The target was a membrane-associated protein from the Patescibacteria group, possibly a single domain of it.

Target sequence: MKLDPKAFGMASGVLWGGAMLLMTVLAAANGYASDFLLMMSGIYPWWYSLTYFGAVVGAIYGFVDGFVGGWLFVWLYNRFVKE

Starting minibinder sequence: SEELKALKKELEAVKQAQLALIFLKIHFEFRSAILYDLYKKKAKANPGMKDKLKRAKKEMIEFFKIFNKIHDALMSILIKREAELEAEIAALEN

All structures and effects on binding were computed, and none was tested experimentally.

In trial 1, the Q16N/F28S variant was built from the starting design, the initial reference, and was predicted to bind neither more nor less strongly. Neither design could be placed reliably on the target, so these helix 1 substitutions had no assignable contacts.

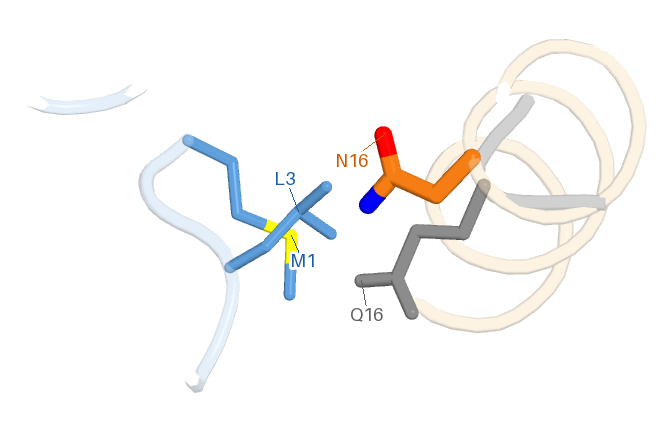
Q16N beside target Met1 and Leu3, with the old side chain in gray, the new one in orange and target residues in blue. Only one of the repeated predictions is pictured each time, with dashes for its possible hydrogen bonds; some don't hold up in repeat predictions, and the text doesn't count them.

In trial 2, A20Y/Y36V left predicted binding about unchanged. Adding a ring at one helix 1 site and removing one at another produced no defined binding mode.

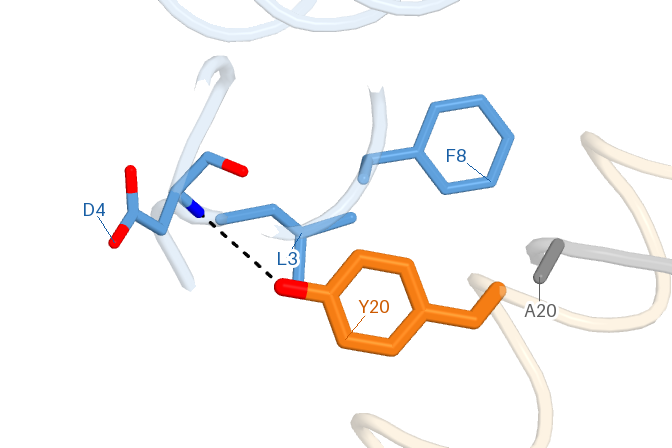
A20Y with target Leu3, Asp4 and Phe8.

With H27Q/A73K in place in trial 3, the binder was expected to bind about as well as the reference. Its position remained uncertain after one substitution in each helix.

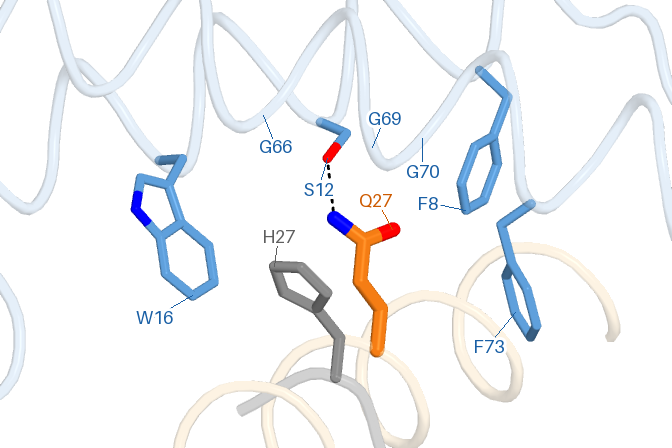
H27Q with target residues including Ser12, Trp16 and Phe73.

In trial 4, H27Q/R31K roughly matched the reference in predicted binding. Both helix 1 sites stayed polar, and the interface stayed unresolved.

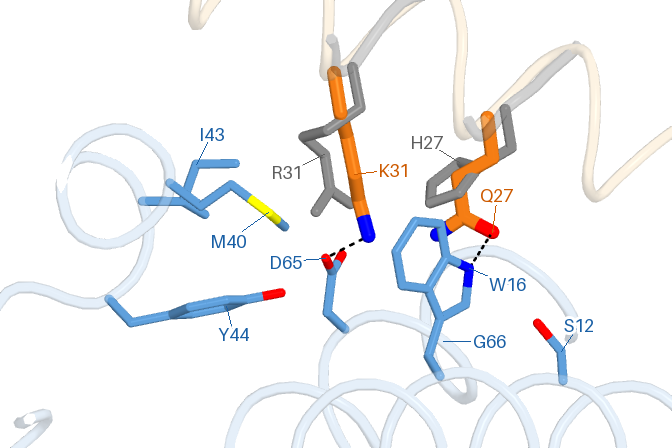
H27Q/R31K with target residues including Trp16, Ile43 and Asp65.

For A56K/E59R, in trial 5, computed binding decreased. Helix 2 became more positive, but there were no dependable contacts to explain the loss.

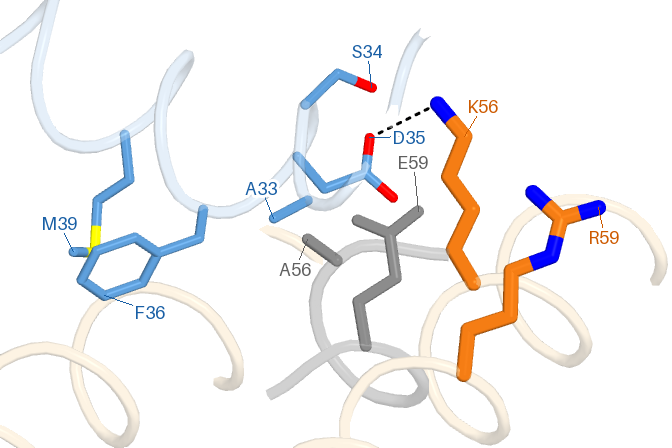
A56K/E59R with target residues including Asp35, Phe36 and Met39.

The R31K/S32N variant of trial 6 was modeled as neither a stronger nor a weaker binder. These conservative helix 1 substitutions did not settle its placement.

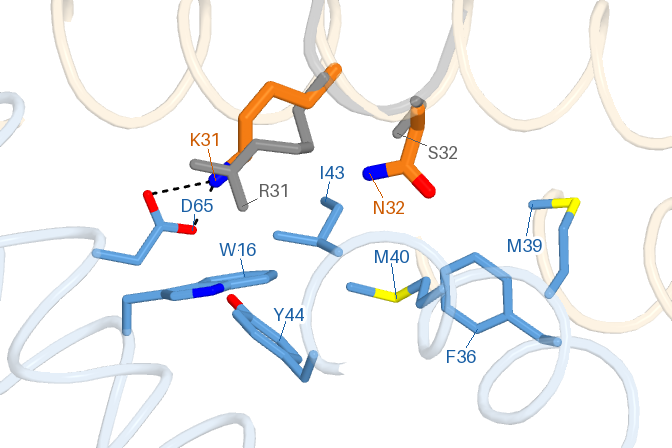
R31K/S32N with target residues including Trp16, Met40 and Asp65.

In trial 7, Y39R/E59D made little difference to predicted binding. With a new charge on helix 1 and a shorter acid on helix 2, contacts were still undefined.

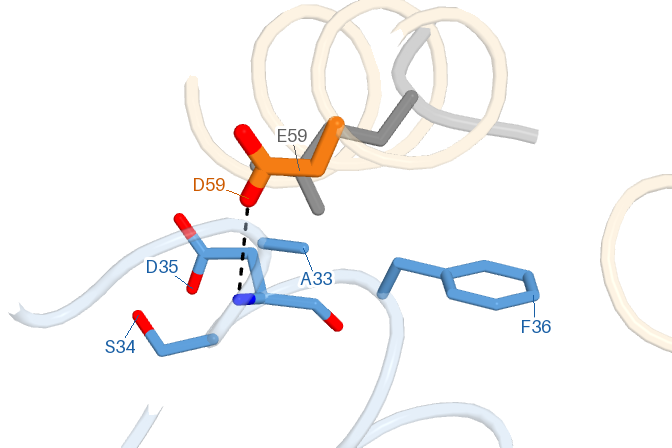
E59D with target Ala33 through Phe36.

Carrying Y36F/E59Q in trial 8, the binder was expected to bind much as before. Removing a hydroxyl from helix 1 and a charge from helix 2 yielded no convincing complex.

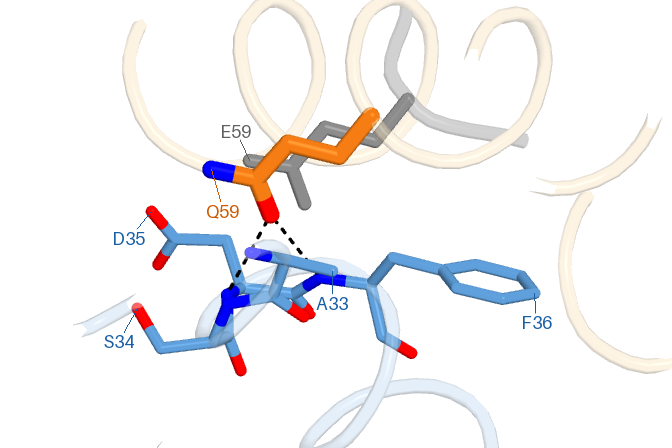
E59Q with target Ala33 through Phe36.

In trial 9, A56E/F63M underperformed the reference in predicted binding. The models were too uncertain to explain this helix 2 result, and the starting design remained the reference.

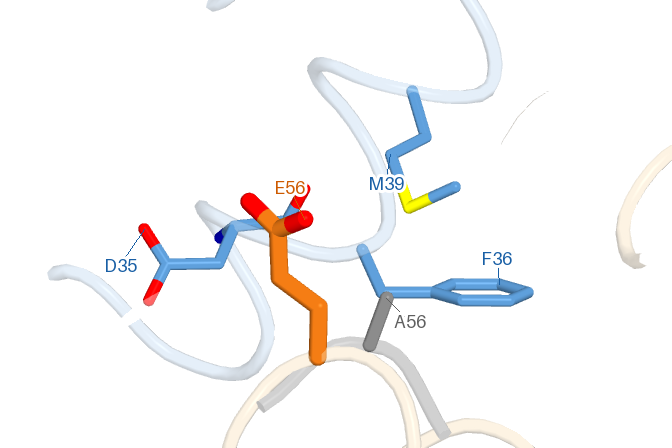
A56E with target Asp35, Phe36 and Met39.

The F23L/Y39F variant of trial 10 was predicted to be a far stronger binder and became the reference. A defined interface appeared along helix 1: binder Leu23 lay against target Leu3, Phe8, Phe73 and Tyr77, and binder Phe39 against target Phe36, Met39, Met40 and Ile43. Losing the tyrosine hydroxyl may have suited that nonpolar patch, although this trial did not separate the substitutions.

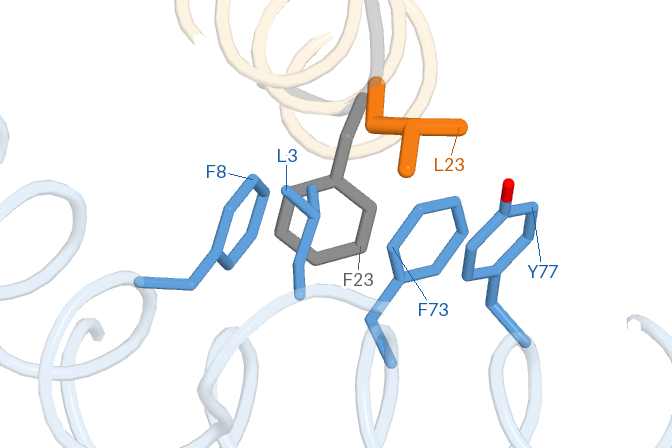
F23L with target Leu3, Phe8, Phe73 and Tyr77, the old binder superposed on the new pose.

In trial 11, A20L/L35A improved predicted binding and was carried forward. Binder Ala20 had only grazed target Leu3 and Phe8, whereas Leu20 reached Phe8, Ala11 and Ser12. Binder Leu35 had touched target Trp16 and Met40, while the smaller Ala35 sat against Met39, Met40 and Ile43. The binder also shifted. Its His27 gained a hydrogen bond to the target Asp65 backbone, its Leu23 traded target Phe8 for Gly70, and its Gln16 and Leu19 left target Met1. Redistributing bulk may have seated helix 1 better.

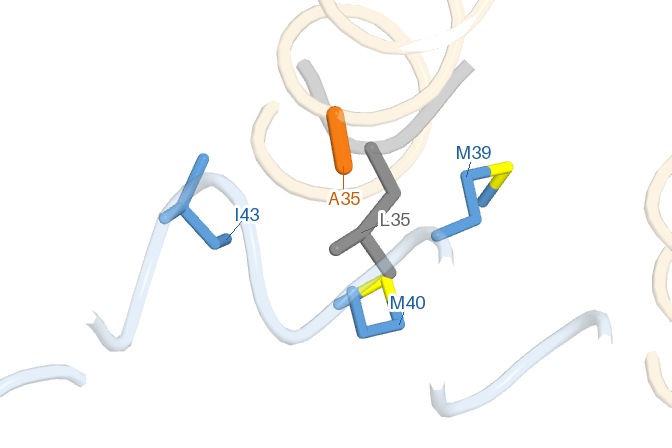
L35A with target Met39, Met40 and Ile43, the old binder superposed on the new pose.

With Q16L/H27R in trial 12, the binder was expected to bind far worse, and the reference was kept. Binder Gln16 had contacted target Leu3 and Phe8, and binder His27 had hydrogen-bonded to target Asp65, but the variant had no reliable placement. Arginine may have been too long for the site despite its complementary charge, though Leu16 could also have been responsible.

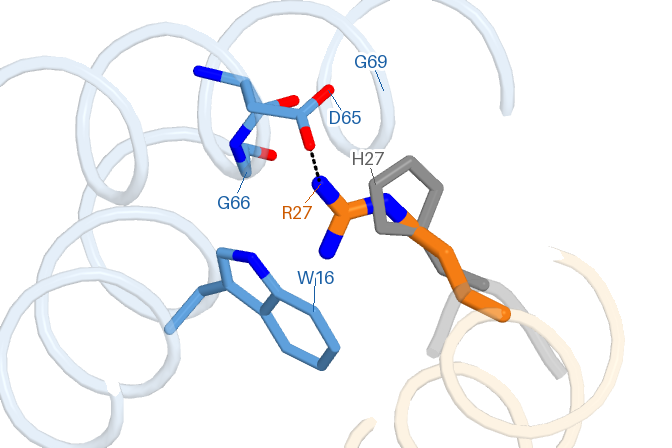
H27R with target Trp16, Asp65, Gly66 and Gly69.

In trial 13, L20T/E59K fell far short of the reference in predicted binding and was dropped. The interface again became undefined. Threonine offered less nonpolar surface than binder Leu20 to target Phe8, Ala11 and Ser12. Lysine could not accept the hydrogen bonds that binder Glu59 had made with the backbone of target Asp35 and Phe36. Either loss might have outweighed relief of the repulsion between Glu59 and Asp35.

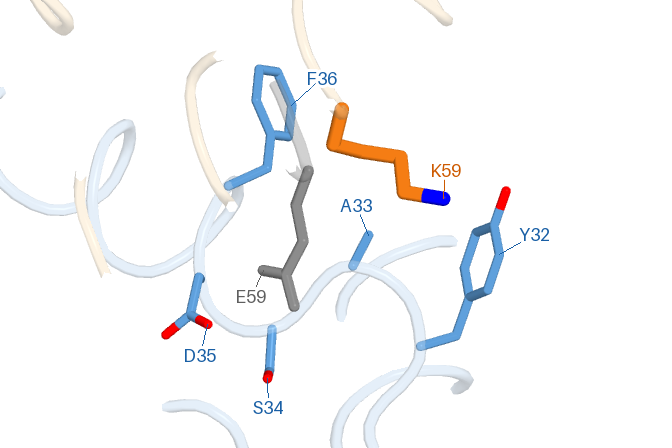
E59K with target Tyr32 through Phe36.

For L23F alone, in trial 14, computed binding increased, and this return to the starting residue became the reference. Binder Leu23 had touched target Gly70 and Phe73, and Phe23 additionally covered Phe8, Ser12 and Gly69. The broad ring probably filled the space above the two helical glycines better. Nearby, binder His27 settled against target Trp16 and Asp65, losing its backbone hydrogen bond but keeping the side-chain one. The result pointed to Y39F as the useful substitution in trial 10, although the background had since changed.

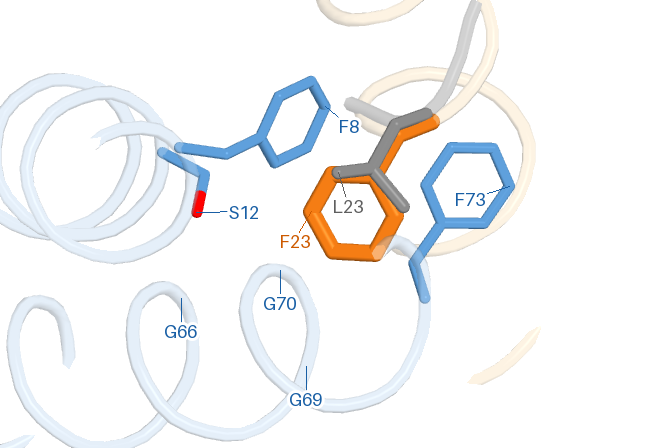
L23F with target residues including Phe8, Gly69, Gly70 and Phe73.

The A6E/H27Q variant of trial 15 was modeled as a far weaker binder and was not kept. Binder position 6 made no persistent contact in either form, while Gln27 lost the histidine's contacts with target Trp16 and Asp65, including the hydrogen bond. H27Q was thus the likelier cause. It may have seemed harmless in trials 3 and 4 because there was no settled interface to disrupt.

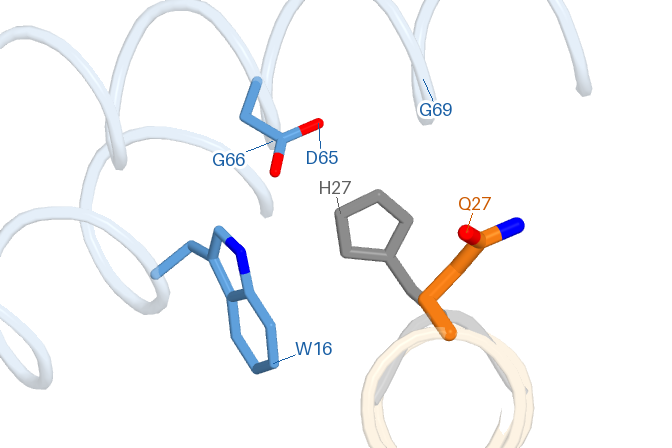
H27Q with target Trp16, Asp65, Gly66 and Gly69.

In trial 16, L20F/E59M left predicted binding about level, so the reference stood. Binder Phe20 kept the leucine's contacts with target Phe8, Ser12 and Leu15 and added Ala11. Binder Met59 rested on target Phe36, giving up both the glutamate's backbone hydrogen bonds and its unfavorable closeness to target Asp35. Gains and losses may have canceled.

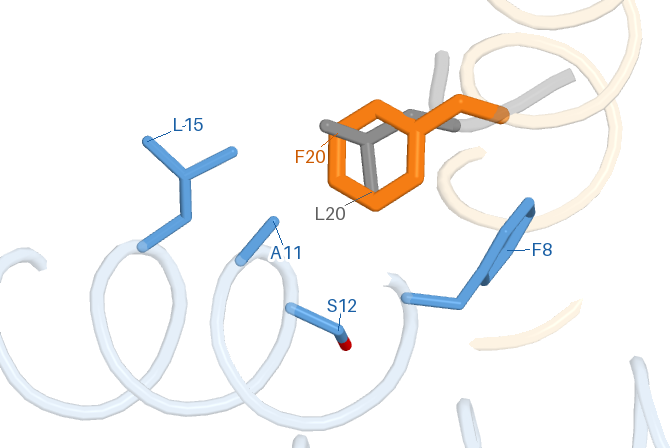
L20F with target Phe8, Ala11, Ser12 and Leu15.

With Q16A/F63Q in trial 17, the binder was expected to bind far better and became the reference. Binder Gln16 had leaned on target Leu3, whereas Ala16 only brushed Met1, Leu3 and Phe8. On helix 2, Phe63 had contacted target Met23 and Phe36, while Gln63 lay against Phe36 and Tyr32 and hydrogen-bonded to the tyrosine. The new polar pairing, less crowding at binder position 16, or both could account for the gain.

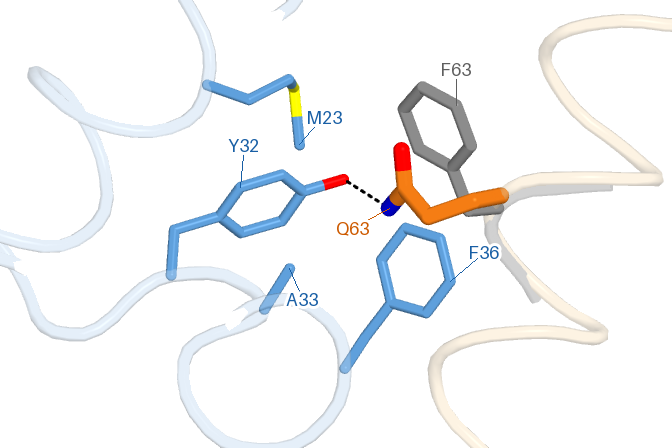
F63Q with target Met23, Tyr32, Ala33 and Phe36.

In trial 18, A16L/A35V greatly underperformed the reference in predicted binding and was discarded. Binder Leu16 engaged target Leu3 and Phe8 more fully than alanine had, and binder Val35 added target Ile43 to the existing Met39 and Met40 contacts. Added contacts did not explain the loss. Crowding at either site, or valine's low helix propensity, may have contributed.

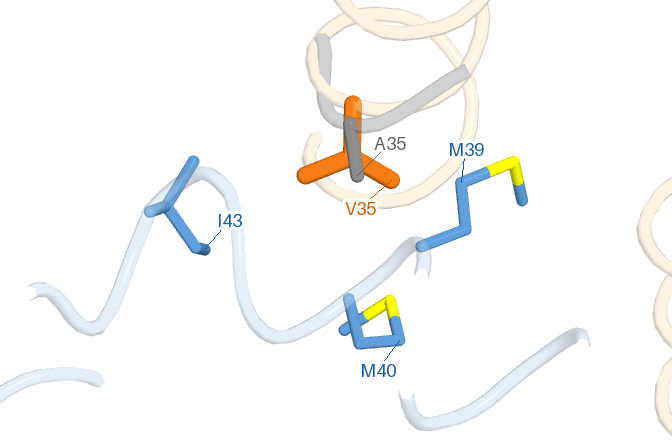
A35V with target Met39, Met40 and Ile43.

The best design overall was that of trial 17, which carried Q16A/A20L/L35A/Y39F/F63Q. It had a confidently modeled interface and was predicted to bind far better than the starting design.

Final sequence: SEELKALKKELEAVKAAQLLLIFLKIHFEFRSAIAYDLFKKKAKANPGMKDKLKRAKKEMIEQFKIFNKIHDALMSILIKREAELEAEIAALEN

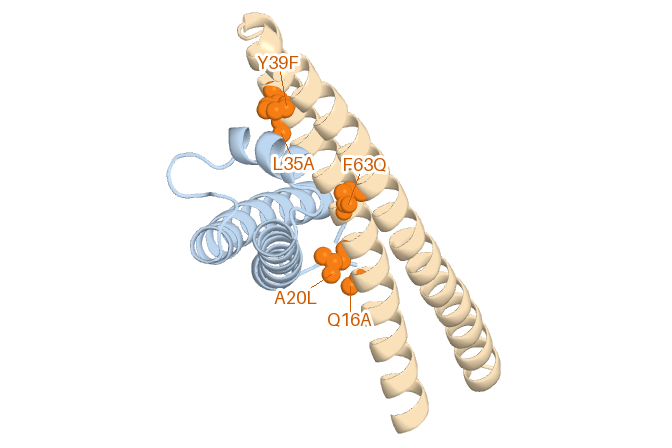
The final complex, with the target in pale blue, the binder in pale orange and side chains differing from the start as orange spheres.

Taken together, the predictions favored a largely nonpolar helix 1 face with a polar center. Binder Phe23 outdid leucine over target Gly69, Gly70 and Phe73. The better designs had a sizable hydrophobic residue at binder position 20 (leucine, with phenylalanine apparently tolerated) against target Phe8 and Leu15, and binder Phe39 against target Leu38 and Met39. At the center, target Asp65 formed a hydrogen bond with binder His27 and a salt bridge with binder Arg31. On helix 2, the favored design paired Arg55 with target Asp35, Glu59 with the target backbone and Gln63 with target Tyr32, although methionine at position 59 was tolerated alongside L20F.

The predictions also favored keeping alanine at binder positions 16 and 35. They argued against replacing His27 in a formed interface, threonine at position 20, a charge at position 56 and a positive charge at position 59, though each of these cautions rested on paired substitutions.